User: The target is a SWIM-type domain-containing protein from Claviceps.

Target sequence: MRAYSLLAVLLPLVSANAHAQCDCQTWSEGGQWGYNRDLTHWICYHVLTNTASFMDNYGRCVATQSLIDGQGWEDLCVKYGTQEGYRAFDNKGNPIESGPLLKVGAATGHCPDRY

Starting binder: DKERAALLRMIYLVIQAEPPRDEDSEEGKKMYHEVKAMSAEEINKKIENGEFSDEEFDILFEEFFQ

The predicted pose of the binder on its target:
Amino acid sequence: MRAYSLLAVLLPLVSANAHAQCDCQTWSEGGQWGYNRDLTHWICYHVLTNTASFMDNYGRCVATQSLIDGQGWEDLCVKYGTQEGYRAFDNKGNPIESGPLLKVGAATGHCPDRY
Amino acid sequence: DKERAALLRMIYLVIQAEPPRDEDSEEGKKMYHEVKAMSAEEINKKIENGEFSDEEFDILFEEFFQ
Repeated sequence: MRAYSLLAVLLPLVSANAHAQCDCQTWSEGGQWGYNRDLTHWICYHVLTNTASFMDNYGRCVATQSLIDGQGWEDLCVKYGTQEGYRAFDNKGNPIESGPLLKVGAATGHCPDRY
Repeated sequence: DKERAALLRMIYLVIQAEPPRDEDSEEGKKMYHEVKAMSAEEINKKIENGEFSDEEFDILFEEFFQ
């Protein structure tokens, strides 16, 4: 019976529901699930303003003052991706205020560990 | 520099939360213990003052970001 593999048990699911870096993955009708840079950036910029920084070279939200709660991150991807909406960013890292708020069909959080 | 500083702060958070993983990397374990012993004030001052060399950053980044 391998409902929980030894590797899955060794992952810091219970002891570290906090993560160093996170991004959002999204889906819209007619497309495939994939990484969403602008949504990730928006949440990092707009919501985690004082506790994390968006890393342009890596395209992820990186914790700087406190680790990121994985469930909280997932909830934010859903909220801002499918409900509140988000903005795209220009090449200087500023939100594009003249464009419409963007929305996606579905969203999930992804917080890779350093392992 | 702004990105480098953010990555170093992230590495500090990870080091405080988790034990070292790579028993084979003596260089990484030495850096781990040096950074783990620092307070948040100490690491922030060291980052702000640019006191992490490129080599030290590369060791930390290789051990904790990949």

All structures and binding outcomes here are predictions, with no measurements behind them.

The first round mutates the binder's first helix with A6G, L7A and M10Y. A6 and L7 rest on target M55, and M10 lies against target A20 and V62. What happens?

Expert: Predicted binding is weaker, so the starting binder remains the working design. The model cannot place the variant reliably. Tyrosine may be too bulky at position 10, and glycine may loosen the helix, but the effects cannot be separated.

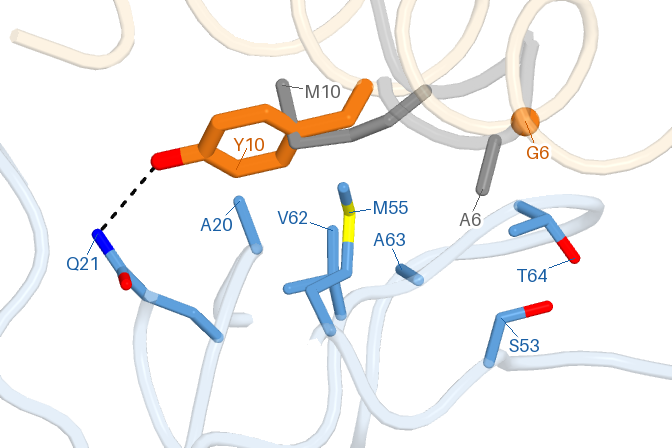
Binder M10Y and A6G near target A20, M55 and V62, with old side chains gray, new ones orange and target residues blue. Here and below, any dashes link polar atoms that lie close in one sampled model; a bond that most other predictions lack is treated as absent in the text.

User: What about M10A, E18D and I43F? M10 touches target A20 and V62, loop residue E18 forms a salt bridge with target R114, and I43 in helix 3 has no lasting target contact.

Expert: This variant is more likely to bind, by the model, and becomes the working design. A10 only grazes target A20, V62 and A63, and D18 hydrogen-bonds to target S15. Binder F65 now reaches target A20 and V62, while binder L7 leaves target M55. Alanine plausibly makes room for the phenylalanine ring, though the other mutations may contribute.

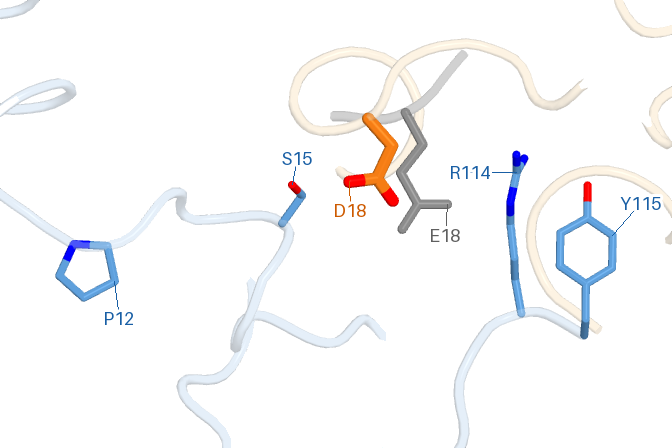
Binder E18D with target S15, R114 and Y115.

User: Next come D18E, P20N and D24F in the loop, with M31L in helix 2. D18 bonds to target S15, and D24 pairs with target R114. P20 and M31 have no consistent target partner.

Expert: The model rates this one less likely to bind, and it is set aside. No dependable pose emerges. Losing the charge pair or the proline's stiffness could unsettle the loop.

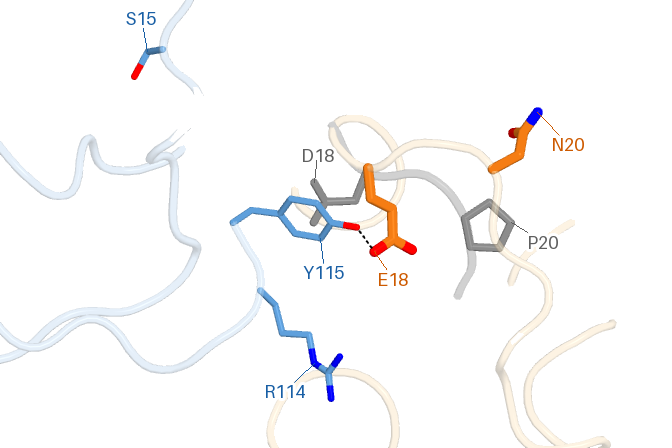
Binder D18E and P20N beside target S15, R114 and Y115.

User: How do E3L, L13E and V14Q fare in helix 1? E3 touches target M55 and hydrogen-bonds to target N57. L13 lies along the target stretch from A63 to L67, and V14 brushes target A20, L67 and R114.

Expert: Predicted binding is much weaker, so the working design stays. The new contacts are uncertain, but one likely cost is putting a charge where leucine covers a broad, partly nonpolar patch. Leucine at position 3 also cannot make a side-chain hydrogen bond.

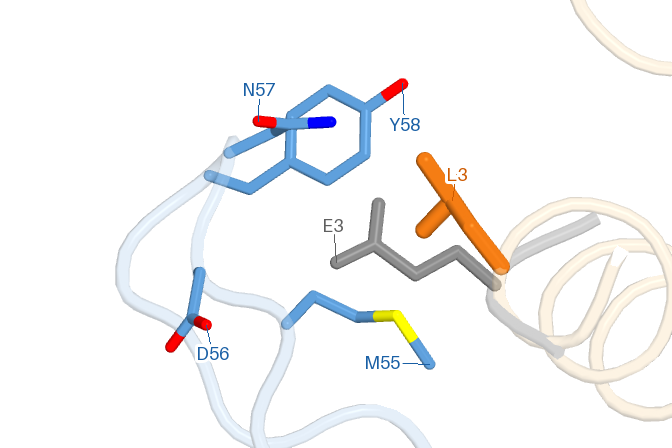
Binder E3L, overlaid on the earlier design's pose, near target M55, D56 and N57.

User: And E3Y, A10F and L13S? E3 contacts target M55 and N57, A10 lightly touches target A20, V62 and A63, and L13 covers target A63 to L67.

Expert: By the model, the variant is far less likely to bind, and it is dropped without a trustworthy pose. Phenylalanine at position 10 may compete for the space that binder F65 uses, while serine is probably too small and polar to replace leucine.

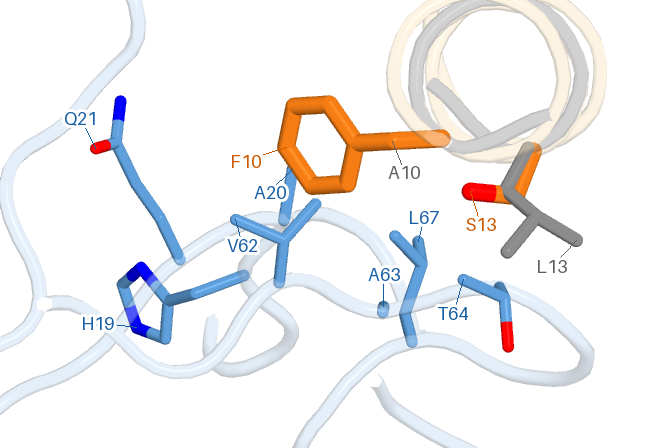
Binder L13S and A10F, overlaid on the earlier design's pose, with target A20, V62, A63 and L67.

User: This round combines A6I, V14W, F65L and Q66Y. A6 touches target M55, and V14 grazes target A20, L67 and R114. F65, in helix 4, sits against target A20, Q21 and V62, and Q66 shares a backbone hydrogen bond with target Y115.

Expert: Predicted binding weakens sharply, and none of these is kept. With no reliable placement, the cause is a guess: larger side chains on helix 1 could hold the target away, while leucine offers less surface than the F65 ring.

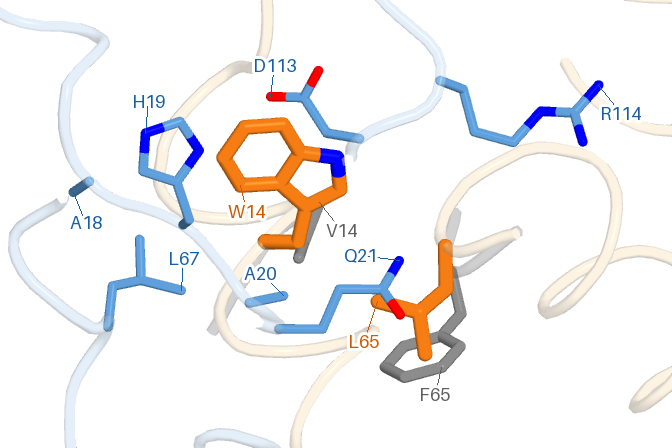
Binder F65L and V14W near target A20, Q21, L67 and R114.

User: What of D18S, E23L, F61Y and F65L? D18 bonds to target S15, and loop residue E23 has no regular contact. In helix 4, F61 leans on target Y58, and F65 on target A20, Q21 and V62.

Expert: Binding is less likely, by the model, so the working design is unchanged. The binder's position is unresolved. Altering both phenylalanines may spoil the fit of helix 4, although the loop mutations could matter too.

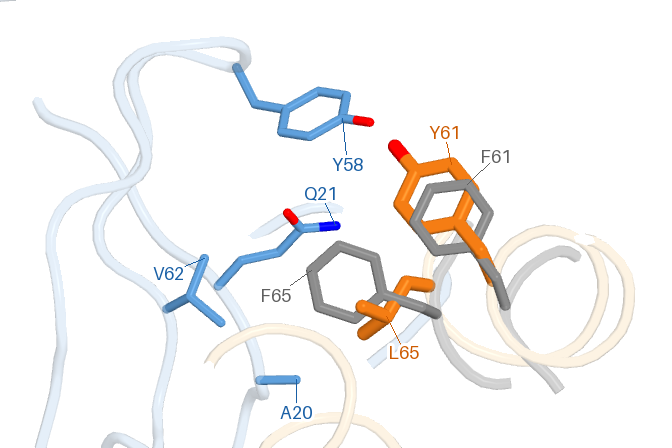
Binder F65L and F61Y with target A20, Q21, Y58 and V62.

User: Now consider E3D, L7A, V35I and Q66A. E3 contacts target M55 and N57, close to the negative charge of target D56. L7 now touches target Y58, V35 in helix 2 has no stable contact, and Q66 bonds to the backbone of target Y115.

Expert: Predicted binding is much stronger, and all four mutations enter the working design. D3 nestles against target M55 and D56 and hydrogen-bonds to the backbone of target D56 and N57. A7 touches target M55, while A66 skims target Q21, Y58 and R114.

Binder K2 gains a salt bridge to target D56 and a hydrogen bond to the backbone of target F54, and binder R21 bonds to the backbone of target R114. Binder A6 and D18 lose their contacts with target M55 and S15, respectively. The shorter side chains may seat the start of helix 1 more closely, with K2 offsetting the nearby like charges, but no mutation is tested alone.

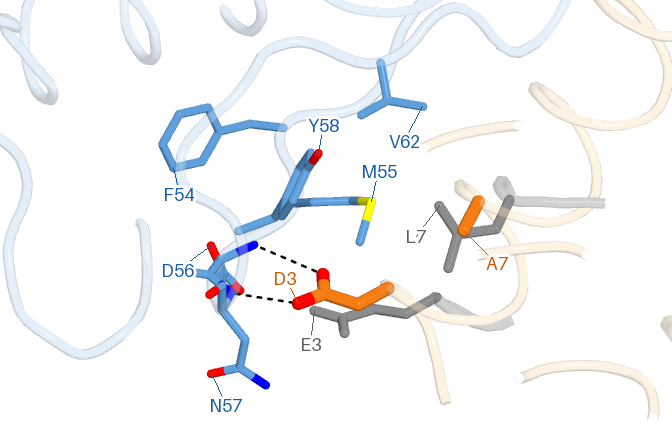
Binder E3D and L7A beside target M55, D56, N57 and Y58.

User: What do V14T and D24L do? V14 makes slight contact with target A20 and R114, and D24 forms a salt bridge with that same arginine.

Expert: The model finds the binder more likely to bind, and both are carried forward. T14 rests against target R114, and L24 has no persistent contact. Binder D18 takes over the salt bridge, while binder R21 withdraws from target R114, losing a hydrogen bond but separating two positive charges. That rearrangement may explain the gain.

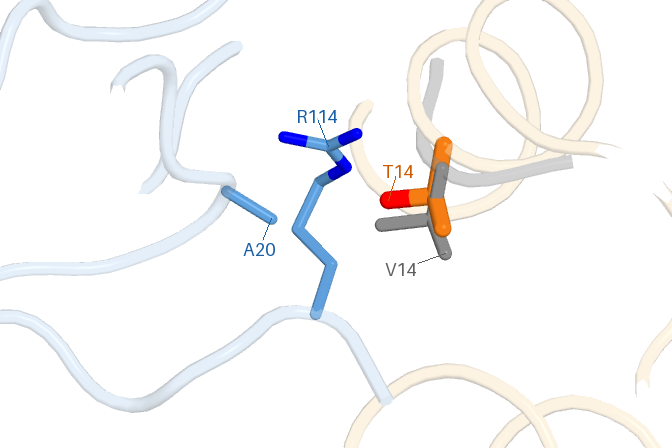
Binder V14T with target A20 and R114.

User: Then D3E and F65L? D3 bonds to the backbone of target D56 and N57, and F65 now lies against target Q21, M55 and V62.

Expert: Predicted binding is far weaker, so neither is adopted. E3 keeps the backbone bonds, but binder K2 loses its links to target F54 and D56. L65 holds target Q21 but no longer reaches M55 or V62, and binder T14 slips off target R114. A longer acid displacing K2 and a smaller side chain leaving nonpolar surface uncovered are both plausible causes.

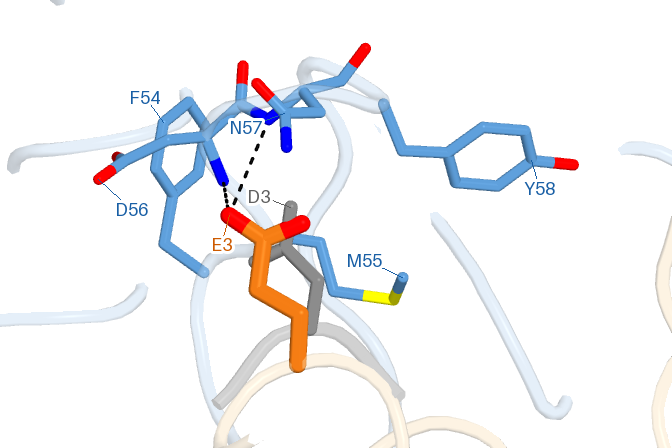
Binder D3E near target F54, M55, D56 and N57.

User: How about A10V, D18I and F61L? A10 shares a backbone hydrogen bond with target A63, D18 pairs with target R114 and touches Y115, and F61 meets target Y58.

Expert: This combination is much less likely to bind, by the model, and is discarded. It has no well-defined pose. Isoleucine cannot form the salt bridge, branched valine may obstruct the close backbone approach, and leucine gives up an aromatic contact.

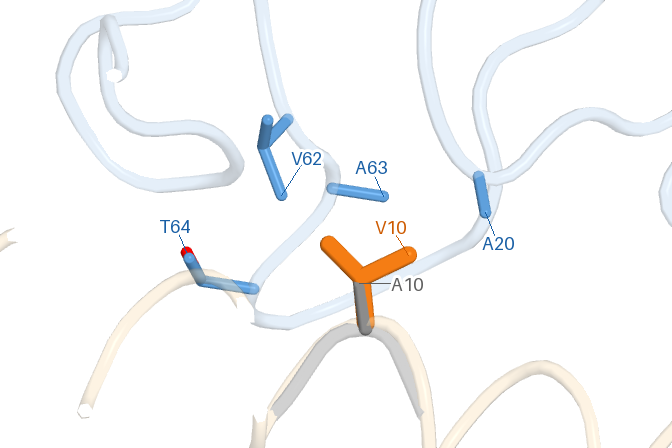
Binder A10V, overlaid on the earlier design's pose, with target A20, V62 and A63.

User: Next are L13Q, A17E and D18F. L13 spans target A63 to L67, A17 in helix 1 brushes target L67 and R114, and D18 engages target R114 and Y115.

Expert: Much weaker predicted binding leaves the working design as it is. The complex is too uncertain to read contacts from. The variant probably suffers from losing both leucine's nonpolar surface and the acid at position 18, for which E17 seems no substitute.

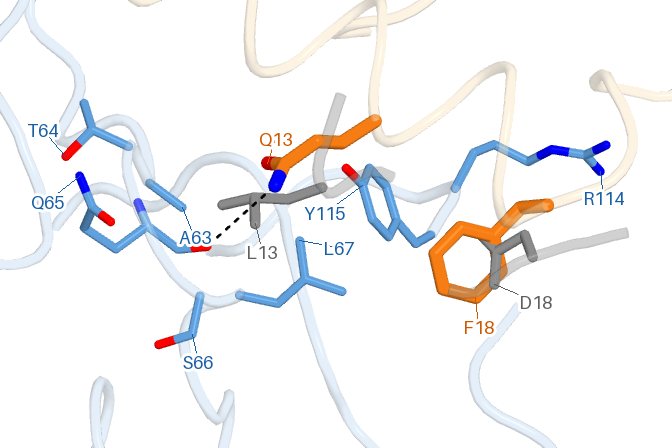
Binder L13Q and D18F with target A63 to L67, R114 and Y115.

User: What follows from R9E, P19E, F64W and F65W? R9 in helix 1 lies on target T64. Loop residue P19 grazes target Y115, F64 in helix 4 grazes target R114, and F65 contacts target Q21, M55 and V62.

Expert: The model makes binding far less likely and offers no credible pose, so these are left behind. Tryptophan may be too large for the F65 site, though the charge reversal or the lost proline could also be responsible.

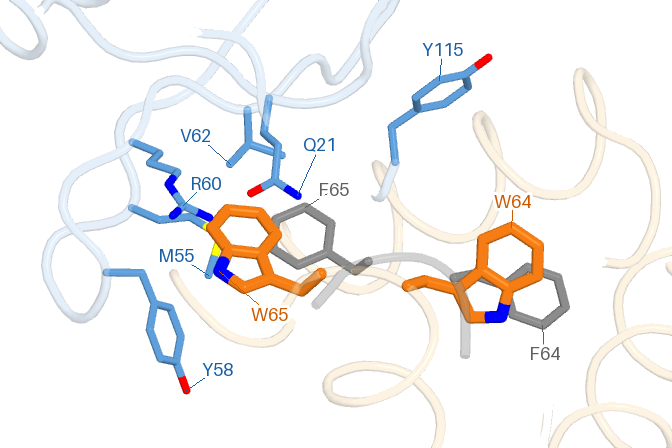
Binder F65W and F64W near target Q21, M55, Y58 and V62.

User: Suppose D3E, D18E and P19E come together. D3 bonds to the backbone of target D56 and N57, D18 pairs with target R114, and P19 skims target Y115.

Expert: Predicted binding is much weaker, and the working design stands. E3 retains its hydrogen bonds, yet binder K2 again loses target F54 and D56. E18 touches target Y115 without the salt bridge, and E19 only brushes that tyrosine. Since charge is preserved at positions 3 and 18, side-chain length appears to matter.

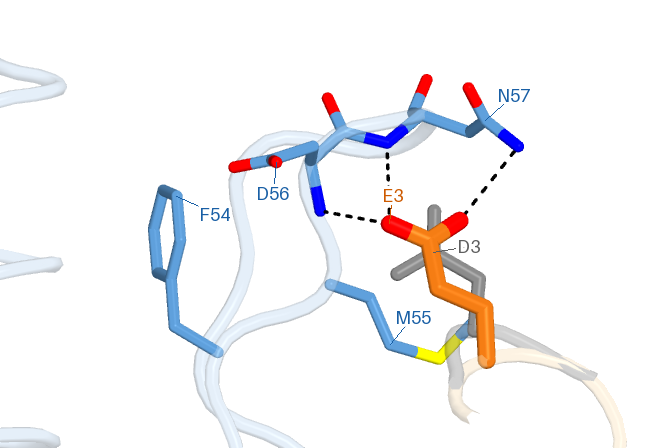
Binder D3E beside target F54, M55, D56 and N57.

User: And D3E with D18H and P19K? The old contacts are the same: D3 with target M55 to N57, D18 with target R114 and Y115, and P19 faintly with target Y115.

Expert: This variant is also far less likely to bind, by the model, and is not kept. H18 touches target Y115 but makes no salt bridge, and K19 finds no steady partner. E3 stays bonded, while binder K2 loses both its links and binder A7 leaves target M55. K2 disengages in every D3E variant, which suggests that glutamate shifts the helix tip.

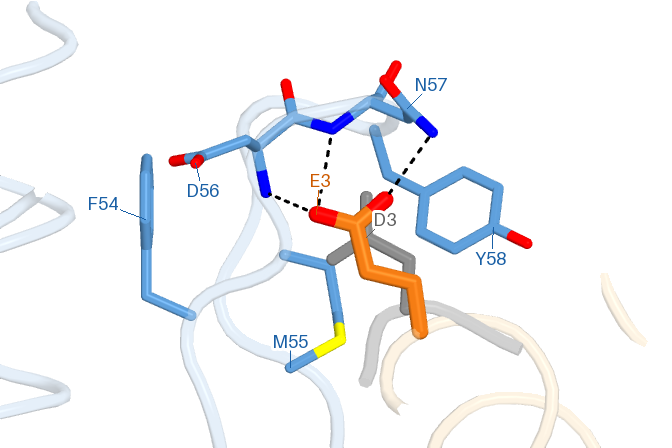
Binder D3E with target residues F54 through Y58.

User: What about F61E and F64V in helix 4? F61 rests on target Y58, and F64 lightly touches target R114.

Expert: Predicted binding becomes much weaker, so both phenylalanines stay. E61 hydrogen-bonds to target Y58, and V64 still grazes target R114, but binder T14 and D18 lose their hold on that arginine. The rings may help organize the neighboring interface in a way that the new hydrogen bond cannot.

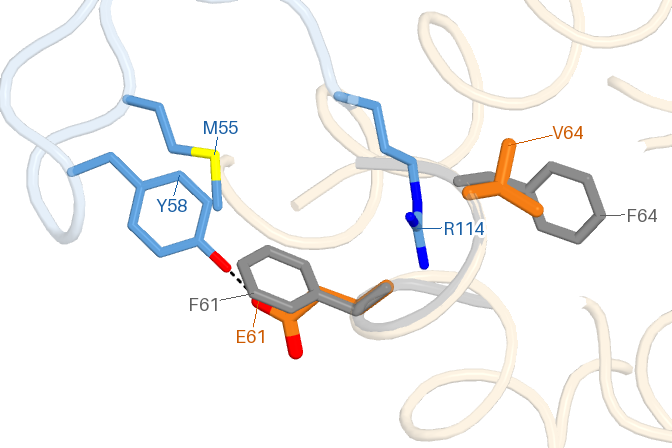
Binder F61E and F64V near target M55, Y58 and R114.

User: Which design is best overall, and what does this target want?

Expert: The best is the working design from round nine, carrying E3D, L7A, M10A, V14T, E18D, D24L, V35I, I43F and Q66A. Its predicted binding is much stronger than the starting binder's, and its interface is confidently modelled.

Final binder: DKDRAAALRAIYLTIQADPPRDELSEEGKKMYHEIKAMSAEEFNKKIENGEFSDEEFDILFEEFFA

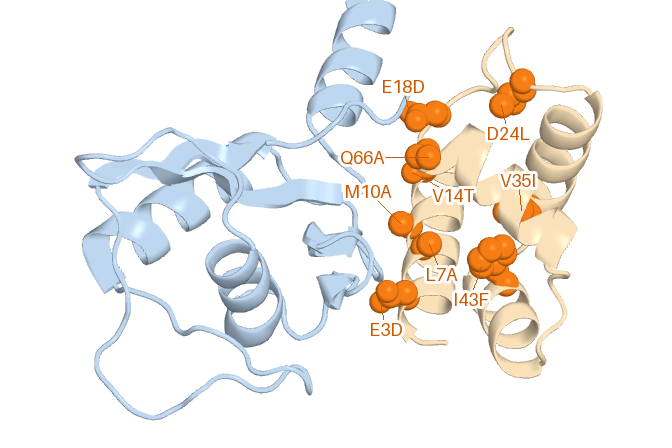
The whole final complex, with the target pale blue, the binder pale orange and side chains that differ from the start as orange spheres.

The predictions favor a closely seated first helix. Binder K2 pairs with target D56, and a short acid at position 3 bonds to the backbone of target D56 and N57. Alanines at 7 and 10 sit beside target M55 and A63, and a leucine at 13 covers target A63 to L67, with binder R9 on target T64.

They also favor binder T14 and D18 around target R114, binder F61 against target Y58, and binder F65 against target Q21, M55 and V62. Binder L24, I35 and F43 make no steady target contact, so their value is unclear.

The predictions disfavor glutamate at 3, larger residues at 10, polar residues at 13, and replacing D18, F61 or F65. Because the mutations always come in groups, each preference is an inference.